# Interface edits in a minibinder against an anti-sigma factor antagonist

The target is an anti-sigma factor antagonist, a type of protein that helps regulate bacterial transcription. Its site is largely helical and combines aliphatic side chains with neighbouring polar groups.

Target sequence: MAEEHMTDAQSTEQAPHPGSGLSVTATTAHDACVLTLAGEIDHDTGETLRHALDPSLTGRPRIVADLRQVTFMDSSGINILLTAHHTATAAGGWLRLAAPTPAVLRTLQIVGLDQIIDCRPTLQDALDG

Starting binder, 63 residues: SKKAELRRLFYRRVEEFGIVASRERAERKLSDGLDYYDELPDASDEILDLVAKVFARMLLLPQ

Here is the predicted structure of the unmutated complex.
């Protein structure tokens, strides 16, 4: 039960299926959906990420993707994050990326996504606005 | 057309960024960018240049 921290902070359990290198936990803080991601974002796990970022499922146009435990991301992840950014912006919200690992930060910087999507070094920074 | 404009912008960004890639690899990434653009809701002309920049820079990632 534990719900919660009981608020919108209920965790949404995503059990990854075969090829599952990504886990997702959804909570709420500061009127934003916080997606805590762990593992790898690639072609095999991209659908899990896309589903978690779907605004019809989060119910909120304000999303923080916490990347602290994401060890790898390829161009599939870049495509999905870029789409989620535009969708959230169109709904009057935003997508922020928090705490990317060095490997993921390098990928973001190479393609320039860190200049497009608000990227913060910590979850607290992403939540503070 | 928007596809022709995206192609021009993409190769302009490849040149501006000094990216060295085979024609085959560059065409594959351009095709990915075109597919991405086609799937956007309400895509605008401003997004064309964004797509061109990001997908050109993806050529800097390992294949």
């Amino acid at each position: 039960m534990a719900e919660e921290h009981m608020t919108d902070a209920q965790s949404t359990e995503q059990a990854p299926h075969p090829g599952s290198g990504l886990s997702v936990t959804a909570t709420t803080a500061h009127d934003a959906c916080v997606l805590t991601l762990a593992g790898e974002i690639d072609h095999d796990t991209g659908e899990t990420l896309r589903h978690a970022l779907d605004p019809s499922l989060t119910g909120r146009p304000r999303i923080v993707a916490d990347l602290r435990q994401v060890t790898f991301m390829d161009s599939s992840g870049i495509n999905i994050l870029l789409t989620a950014h535009h969708t959230a912006t169109a709904a009057g919200g935003w997508l922020r990326l928090a705490a990317p690992t060095p490997a993921v930060l390098r990928t973001l910087q190479i393609v320039g996504l860190d200049q497009i999507i608000d990227c913060r070094p910590t979850l607290q920074d992403a939540l503070d606005g | 057309s928007k596809k022709a404009e995206l192609r021009r912008l993409f190769y302009r960004r490849v040149e501006e960024f000094g990216i060295v890639a085979s024609r085959e690899r560059a065409e594959r990434k351009l095709s990915d960018g075109l597919d991405y653009y086609d799937e956007l809701p309400d895509a605008s002309d401003e997004i064309l240049d964004l797509v061109a920049k990001v997908f050109a820079r993806m050529l800097l990632l390992p294949q």

The binder's third helix supplies most initial contacts, reaching target Ile78, Ile110, Val111 and Ile116 along with the polar Ser75 and Asn79. Its second helix meets target Leu82 and Thr83. Below, residues belong to the binder unless assigned to the target.

All structures and binding effects are model predictions, and experiments might show otherwise. Each trial modifies the baseline, the best design so far, and is compared with it.

## Trial 1: asparagine in place of Tyr36, isoleucine in place of Arg57

Tyr36, in the second helix, rests on target Leu82 and Thr83, while Arg57, in the third, lies against target Ile110 and Val111. The pair is predicted to be strongly deleterious and is discarded. No reliable binding geometry emerges, possibly because both replacements have less reach.

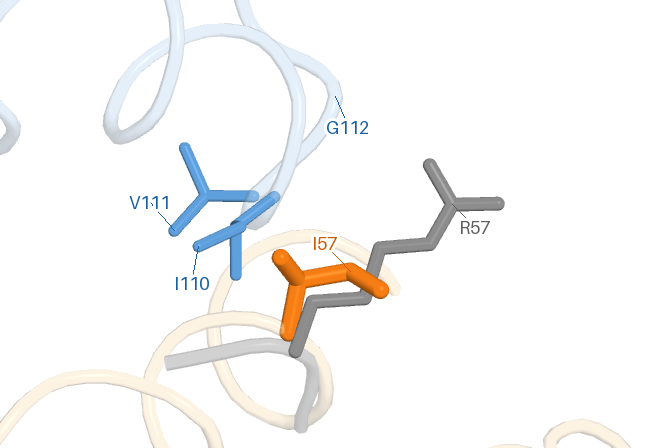
Isoleucine in place of Arg57 near target Ile110 and Val111, with the old side chain gray, the new one orange and target residues blue. In every panel, a dashed line is a polar contact in that particular model; the text follows the consensus of the predictions, so the two can differ.

## Trial 2: glutamine in place of Ile47, tyrosine in place of Arg57

Ile47, in the third helix, grazes target His86, and Arg57 covers target Ile110 and Val111. Predicted binding is much weaker, so the baseline stands. The binder's placement is uncertain; a rigid ring may substitute poorly for flexible arginine, although neither edit is isolated.

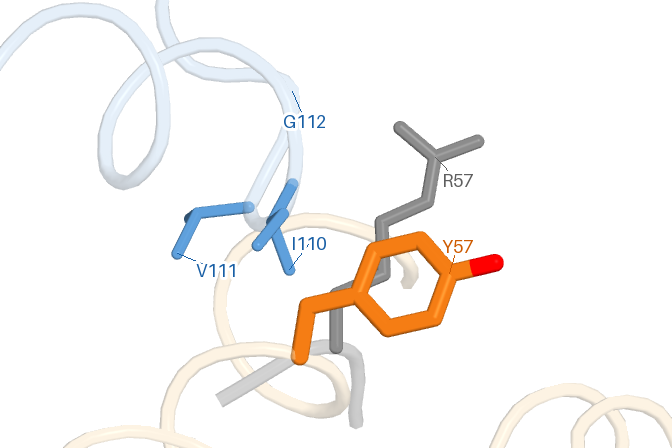
Tyrosine in place of Arg57, beside target Ile110, Val111 and Gly112.

## Trial 3: proline in place of Leu40 and Leu60, methionine in place of Leu50, histidine in place of Leu61

Loop residue Leu40 brushes target His86, and the helical Leu50 and Leu60 meet target Ile116 and Ile110, respectively. Leu61, just beyond the third helix, contacts target Thr107, Ile110 and Val111. The set is predicted to be highly deleterious and is dropped. No dependable complex results, perhaps because proline disrupts the helix end while histidine brings polarity to an aliphatic patch.

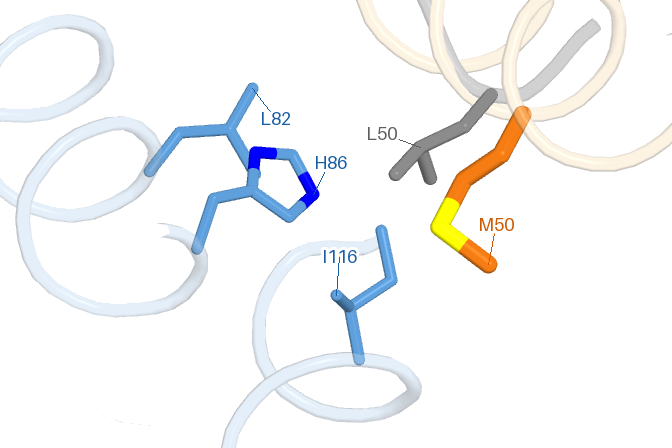
Methionine in place of Leu50, with target Leu82, His86 and Ile116.

## Trial 4: phenylalanine in place of Leu40, tyrosine in place of Phe55

Leu40 scarcely reaches target His86, and Phe55, in the third helix, leans on target Asn79. Predicted binding is stronger, and this variant becomes the baseline.

Phe40 lies against target His86 and Thr87, while Tyr55 hydrogen-bonds to target Asn79 and contacts target Leu82. The unedited Tyr36 also gains contact with target His86. The larger side chain at position 40 probably spans a gap, and tyrosine's hydroxyl offers a partner to the asparagine amide without sacrificing the ring. Their separate contributions are unknown.

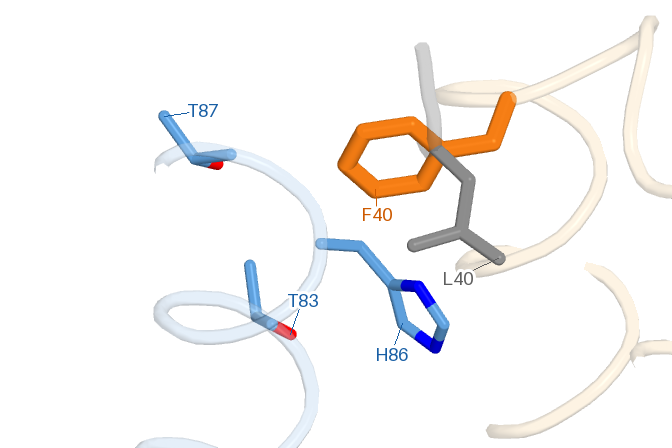
Phenylalanine in place of Leu40, beside target Thr83, His86 and Thr87.

## Trial 5: phenylalanine in place of Lys29, alanine in place of Leu30, leucine in place of Gly33, arginine in place of Tyr55

In the second helix, Lys29 hydrogen-bonds to target Ser75, whereas Leu30 and Gly33 lack persistent target contacts. Tyr55 engages target Asn79 and Leu82. Predicted binding is far weaker, and the edits are rejected. The model finds no convincing arrangement, which may reflect the replacement of both hydrogen-bonding residues.

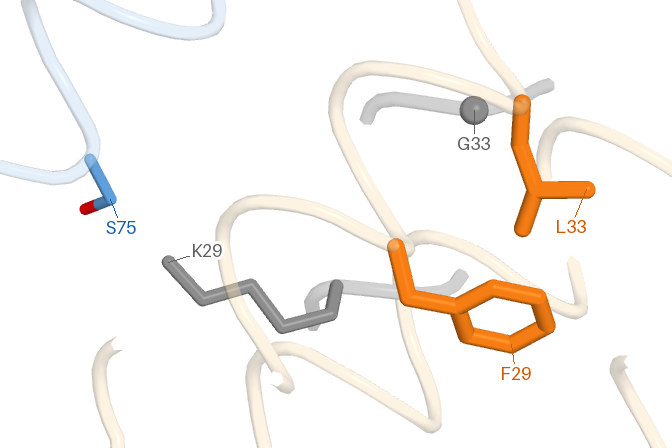
Phenylalanine in place of Lys29 and leucine in place of Gly33, with target Ser75.

## Trial 6: glutamine in place of Tyr36, isoleucine in place of Arg57

Tyr36 now sits against target His86 and hydrogen-bonds to it; Arg57 still meets target Ile110 and Val111. The combination is predicted to be strongly deleterious and is set aside. Its contacts cannot be assigned. As in trial 1, losing the ring, the arginine or both could be responsible.

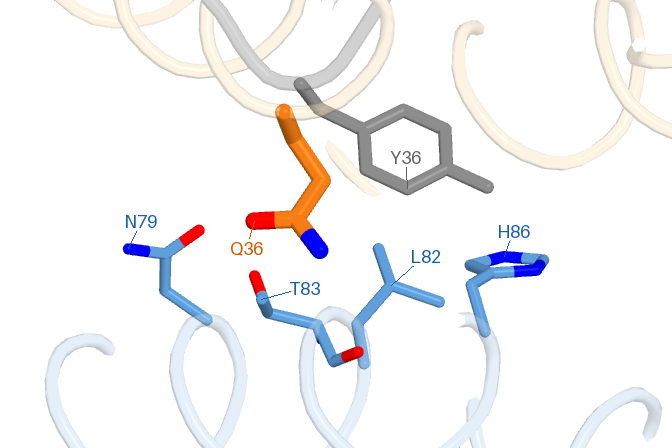
Glutamine in place of Tyr36, near target Leu82, Thr83 and His86.

## Trial 7: leucine in place of Tyr36, arginine in place of Leu61

Tyr36 engages target His86, and Leu61 nestles among target Ser75, Thr107, Ile110 and Val111. The baseline is retained because predicted binding is much weaker. The interface is poorly defined, but a charge in leucine's partly hydrophobic niche is plausibly costly.

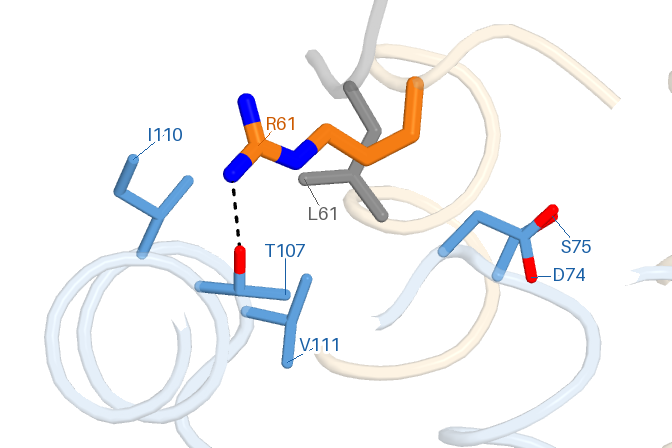
Arginine in place of Leu61, with target Asp74, Thr107, Ile110 and Val111.

## Trial 8: glutamine in place of Lys29, phenylalanine in place of Val54

Lys29 bonds to target Ser75, while Val54, in the third helix, lightly touches target Ile78, Val111, Gly112 and Ile116. These edits are predicted to be severely deleterious and are not kept. The binder has no trustworthy placement. Phenylalanine may overfill the available space, or glutamine may fall short of the serine.

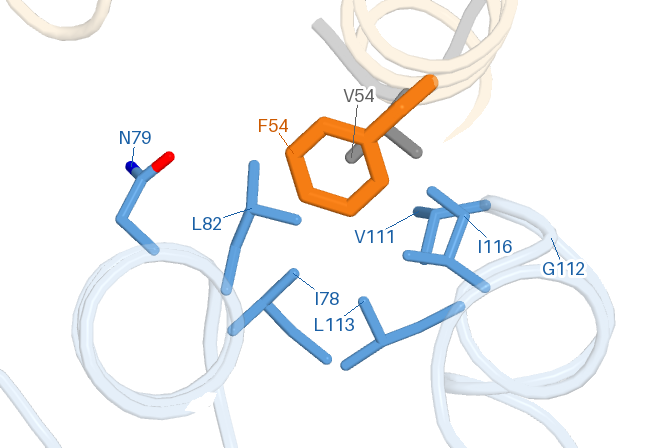
Phenylalanine in place of Val54, among target Ile78, Leu82, Val111 and Ile116.

## Trial 9: tyrosine in place of Phe40, valine in place of Ile47, glutamate in place of Lys53, glycine in place of Met58

Phe40 contacts target His86 and Thr87. Along the third helix, Ile47 has no lasting target partner, Lys53 skims target Val111, and Met58 covers target Ser75 and Ile78. Predicted binding is far weaker, leaving the baseline unchanged. No clear binding mode appears; one possible cause is glycine, which removes methionine's packing surface and tends to destabilize helices.

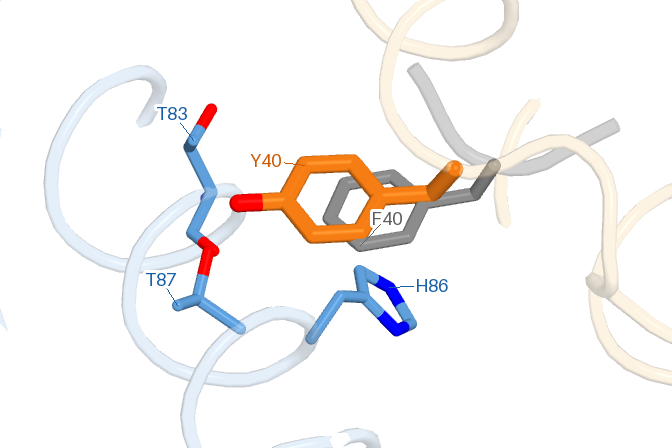
Tyrosine in place of Phe40, beside target Thr83, His86 and Thr87.

## Trial 10: proline in place of Lys29, phenylalanine in place of Tyr55

Lys29 and Tyr55 hydrogen-bond to target Ser75 and Asn79, respectively, and Tyr55 also meets target Leu82. The pair is predicted to be deleterious and is dropped. Pro29 makes no sustained target contact, and Phe55 only grazes target Asn79 and Leu82. The lost hydrogen bonds probably contribute, although proline may also strain the second helix.

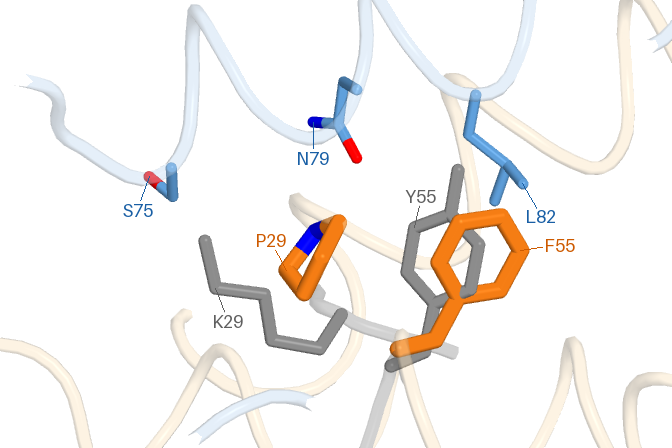
Phenylalanine in place of Tyr55 and proline in place of Lys29, with target Ser75, Asn79 and Leu82.

## Trial 11: glycine in place of Tyr55, valine in place of Leu61

Tyr55 spans target Asn79 and Leu82, while Leu61 contacts target Ser75, Thr107, Ile110 and Val111. Predicted binding is much weaker, and neither edit is retained. The complex is too uncertain to inspect, but shrinking both side chains likely leaves gaps.

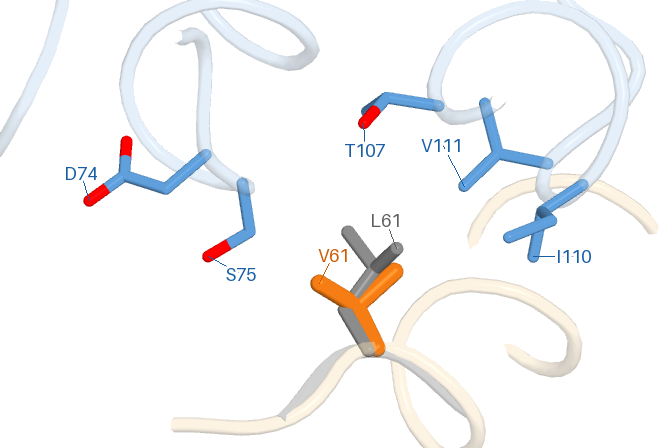
Valine in place of Leu61, near target Ser75, Thr107, Ile110 and Val111.

## Trial 12: phenylalanine in place of Lys29 and Gly33, alanine in place of Asp38, glutamine in place of Tyr55

Lys29 bonds to target Ser75 and Tyr55 to target Asn79; Gly33 and Asp38, in the second helix, lack stable target contacts. This set is predicted to be highly deleterious and is discarded. Its orientation is unresolved. Glutamine can hydrogen-bond, but may not reproduce the ring's packing against target Leu82.

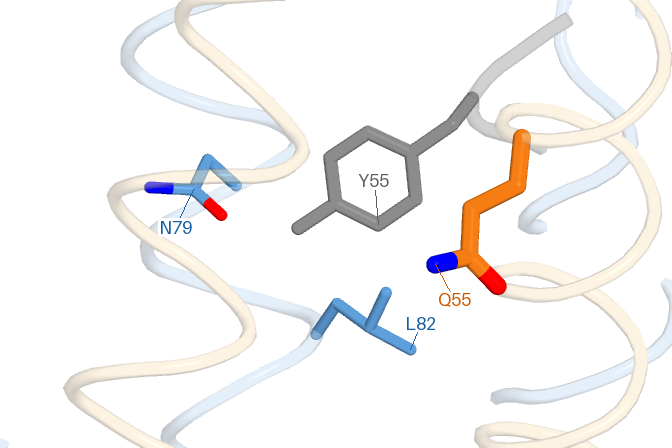
Glutamine in place of Tyr55, beside target Asn79 and Leu82.

## Trial 13: serine in place of Leu50, lysine in place of Val54, leucine in place of Tyr55, phenylalanine in place of Arg57

Leu50 rests on target Ile116, which Val54 also brushes. Tyr55 engages target Asn79 and Leu82, and Arg57 meets target Ile110 and Val111. With predicted binding far weaker, the baseline stays. No credible interface forms, perhaps partly because serine and lysine present polar groups to a hydrophobic surface.

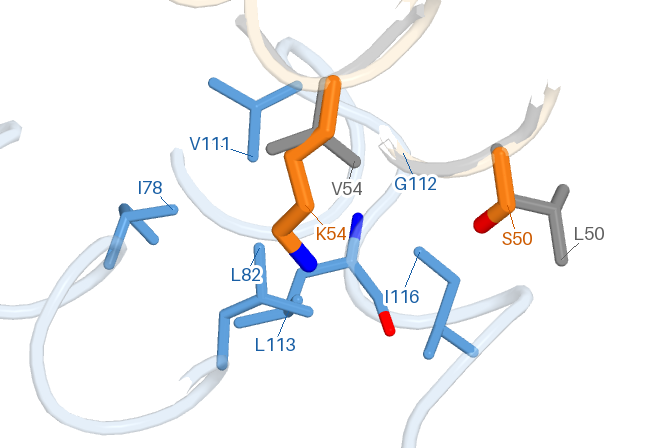
Lysine in place of Val54 and serine in place of Leu50, near target Ile78, Leu82 and Ile116.

## Trial 14: phenylalanine in place of Lys29 and Gly33, serine in place of Ala43, aspartate in place of Tyr55

Neither Gly33 nor loop residue Ala43 consistently touches the target, whereas Lys29 and Tyr55 bond to target Ser75 and Asn79. The edits are predicted to be strongly deleterious and are rejected. The geometry is again unreliable, and the replacement of Lys29 and Tyr55, shared with trials 5 and 12, is a plausible cause.

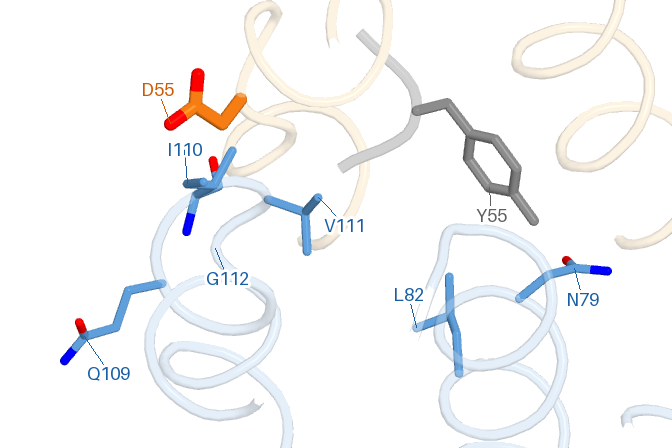
Aspartate in place of Tyr55, with target Asn79 and Leu82.

## Trial 15: glutamine in place of Glu39, glutamate in place of Ile47

Glu39, ending the second helix, grazes target Thr83, and Ile47 has no regular target contact. The pair is predicted to be beneficial and enters the baseline. Gln39 keeps the same marginal contact, and Glu47 has no steady target partner in this model, so the contacts do not explain the gain.

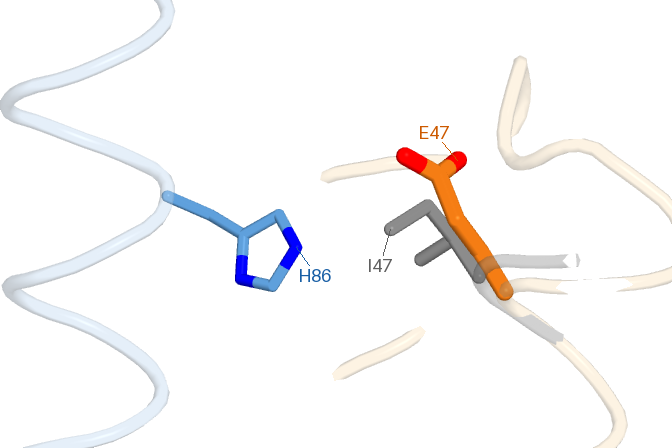
Glutamate in place of Ile47, with target His86.

## Trial 16: threonine in place of Gln39, phenylalanine in place of Arg57

Gln39 brushes target Thr83. In this baseline, Arg57 hydrogen-bonds to the backbone of target Gln109 and Ile110 while lying across target Ile110 and Val111. Predicted binding is weaker, and the edits are dropped.

Thr39 has no persistent target contact, and Phe57 retains only target Val111. Arginine probably suits this position because it combines a long aliphatic stem with donors for backbone carbonyls. That would also fit the earlier isoleucine and tyrosine variants.

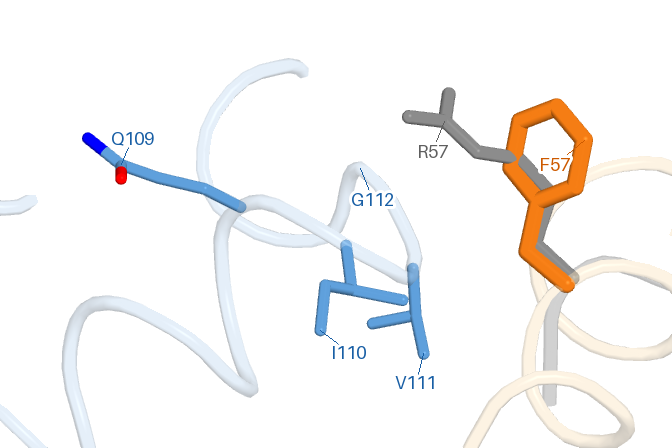
Phenylalanine in place of Arg57, beside target Gln109, Ile110 and Val111.

## Trial 17: phenylalanine in place of Gly33 and Tyr36, arginine in place of Leu50, isoleucine in place of Val54

Gly33 lacks a steady target partner, while Tyr36 contacts target Leu82, Thr83 and His86, hydrogen-bonding to the histidine. Leu50 now only skims target Ile116, and Val54 lightly touches target Ile78, Val111, Gly112 and Ile116. Predicted binding is much stronger, and all four edits are carried forward.

Ile54 fits against target Leu82, Gly112 and Ile116. Phe36 keeps only its packing with target His86, Arg50 grazes target Ile116, and Phe33 has no lasting target contact. Isoleucine's extra carbon may fill space that valine leaves open, without phenylalanine's bulk or lysine's charge, but no variant isolates its contribution.

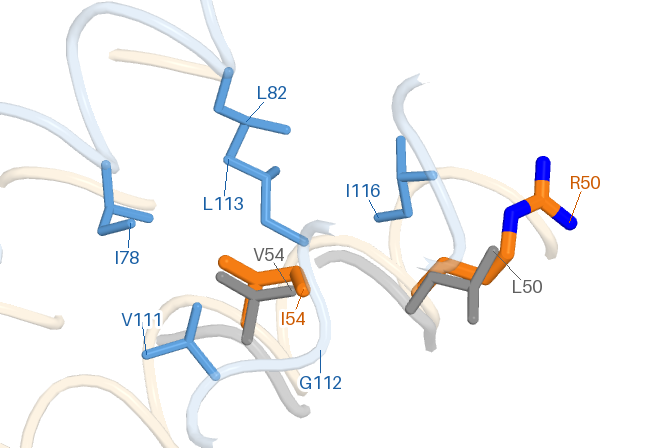
Isoleucine in place of Val54 and arginine in place of Leu50, with target Leu82, Gly112 and Ile116.

## What the predictions favor

The best design comes from trial 17, includes the edits of trials 4 and 15, and has far stronger predicted binding than the starting binder.

Final sequence: SKKAELRRLFYRRVEEFGIVASRERAERKLSDFLDFYDQFPDASDEELDRVAKIYARMLLLPQ

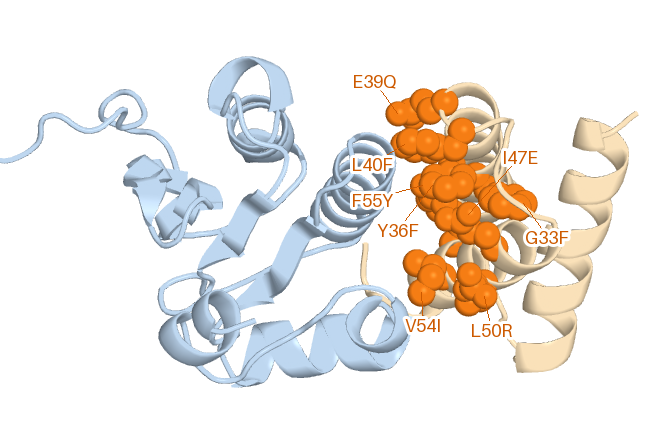
The final complex, with the target pale blue, the binder pale orange and side chains that differ from the start as orange spheres.

The predictions favor nonpolar side chains along the third helix and just beyond it. Ile54 meets target Leu82 and Ile116, Met58 covers target Ile78, and Leu60 and Leu61 gather around target Ile110. At target His86, they favor the aromatic Phe36 and Phe40, and the hydroxyl at position 36 appears dispensable. Glu47 also hydrogen-bonds to that histidine in the final model.

Around this packing, the favored residues are hydrogen-bonding side chains with long reach: Lys29 for target Ser75, Tyr55 for target Asn79, and Arg57 for the backbone of target Gln109 and Ile110. The backbone of Gln63 adds a bond to target Ser75.

The predictions disfavor replacing Lys29, Tyr55 or Arg57, removing the ring at position 36, putting a ring or positive charge at position 54, making position 61 smaller or polar, and introducing glycine or proline into the contacting helices. Because every trial combines edits, these preferences for individual positions remain inferences.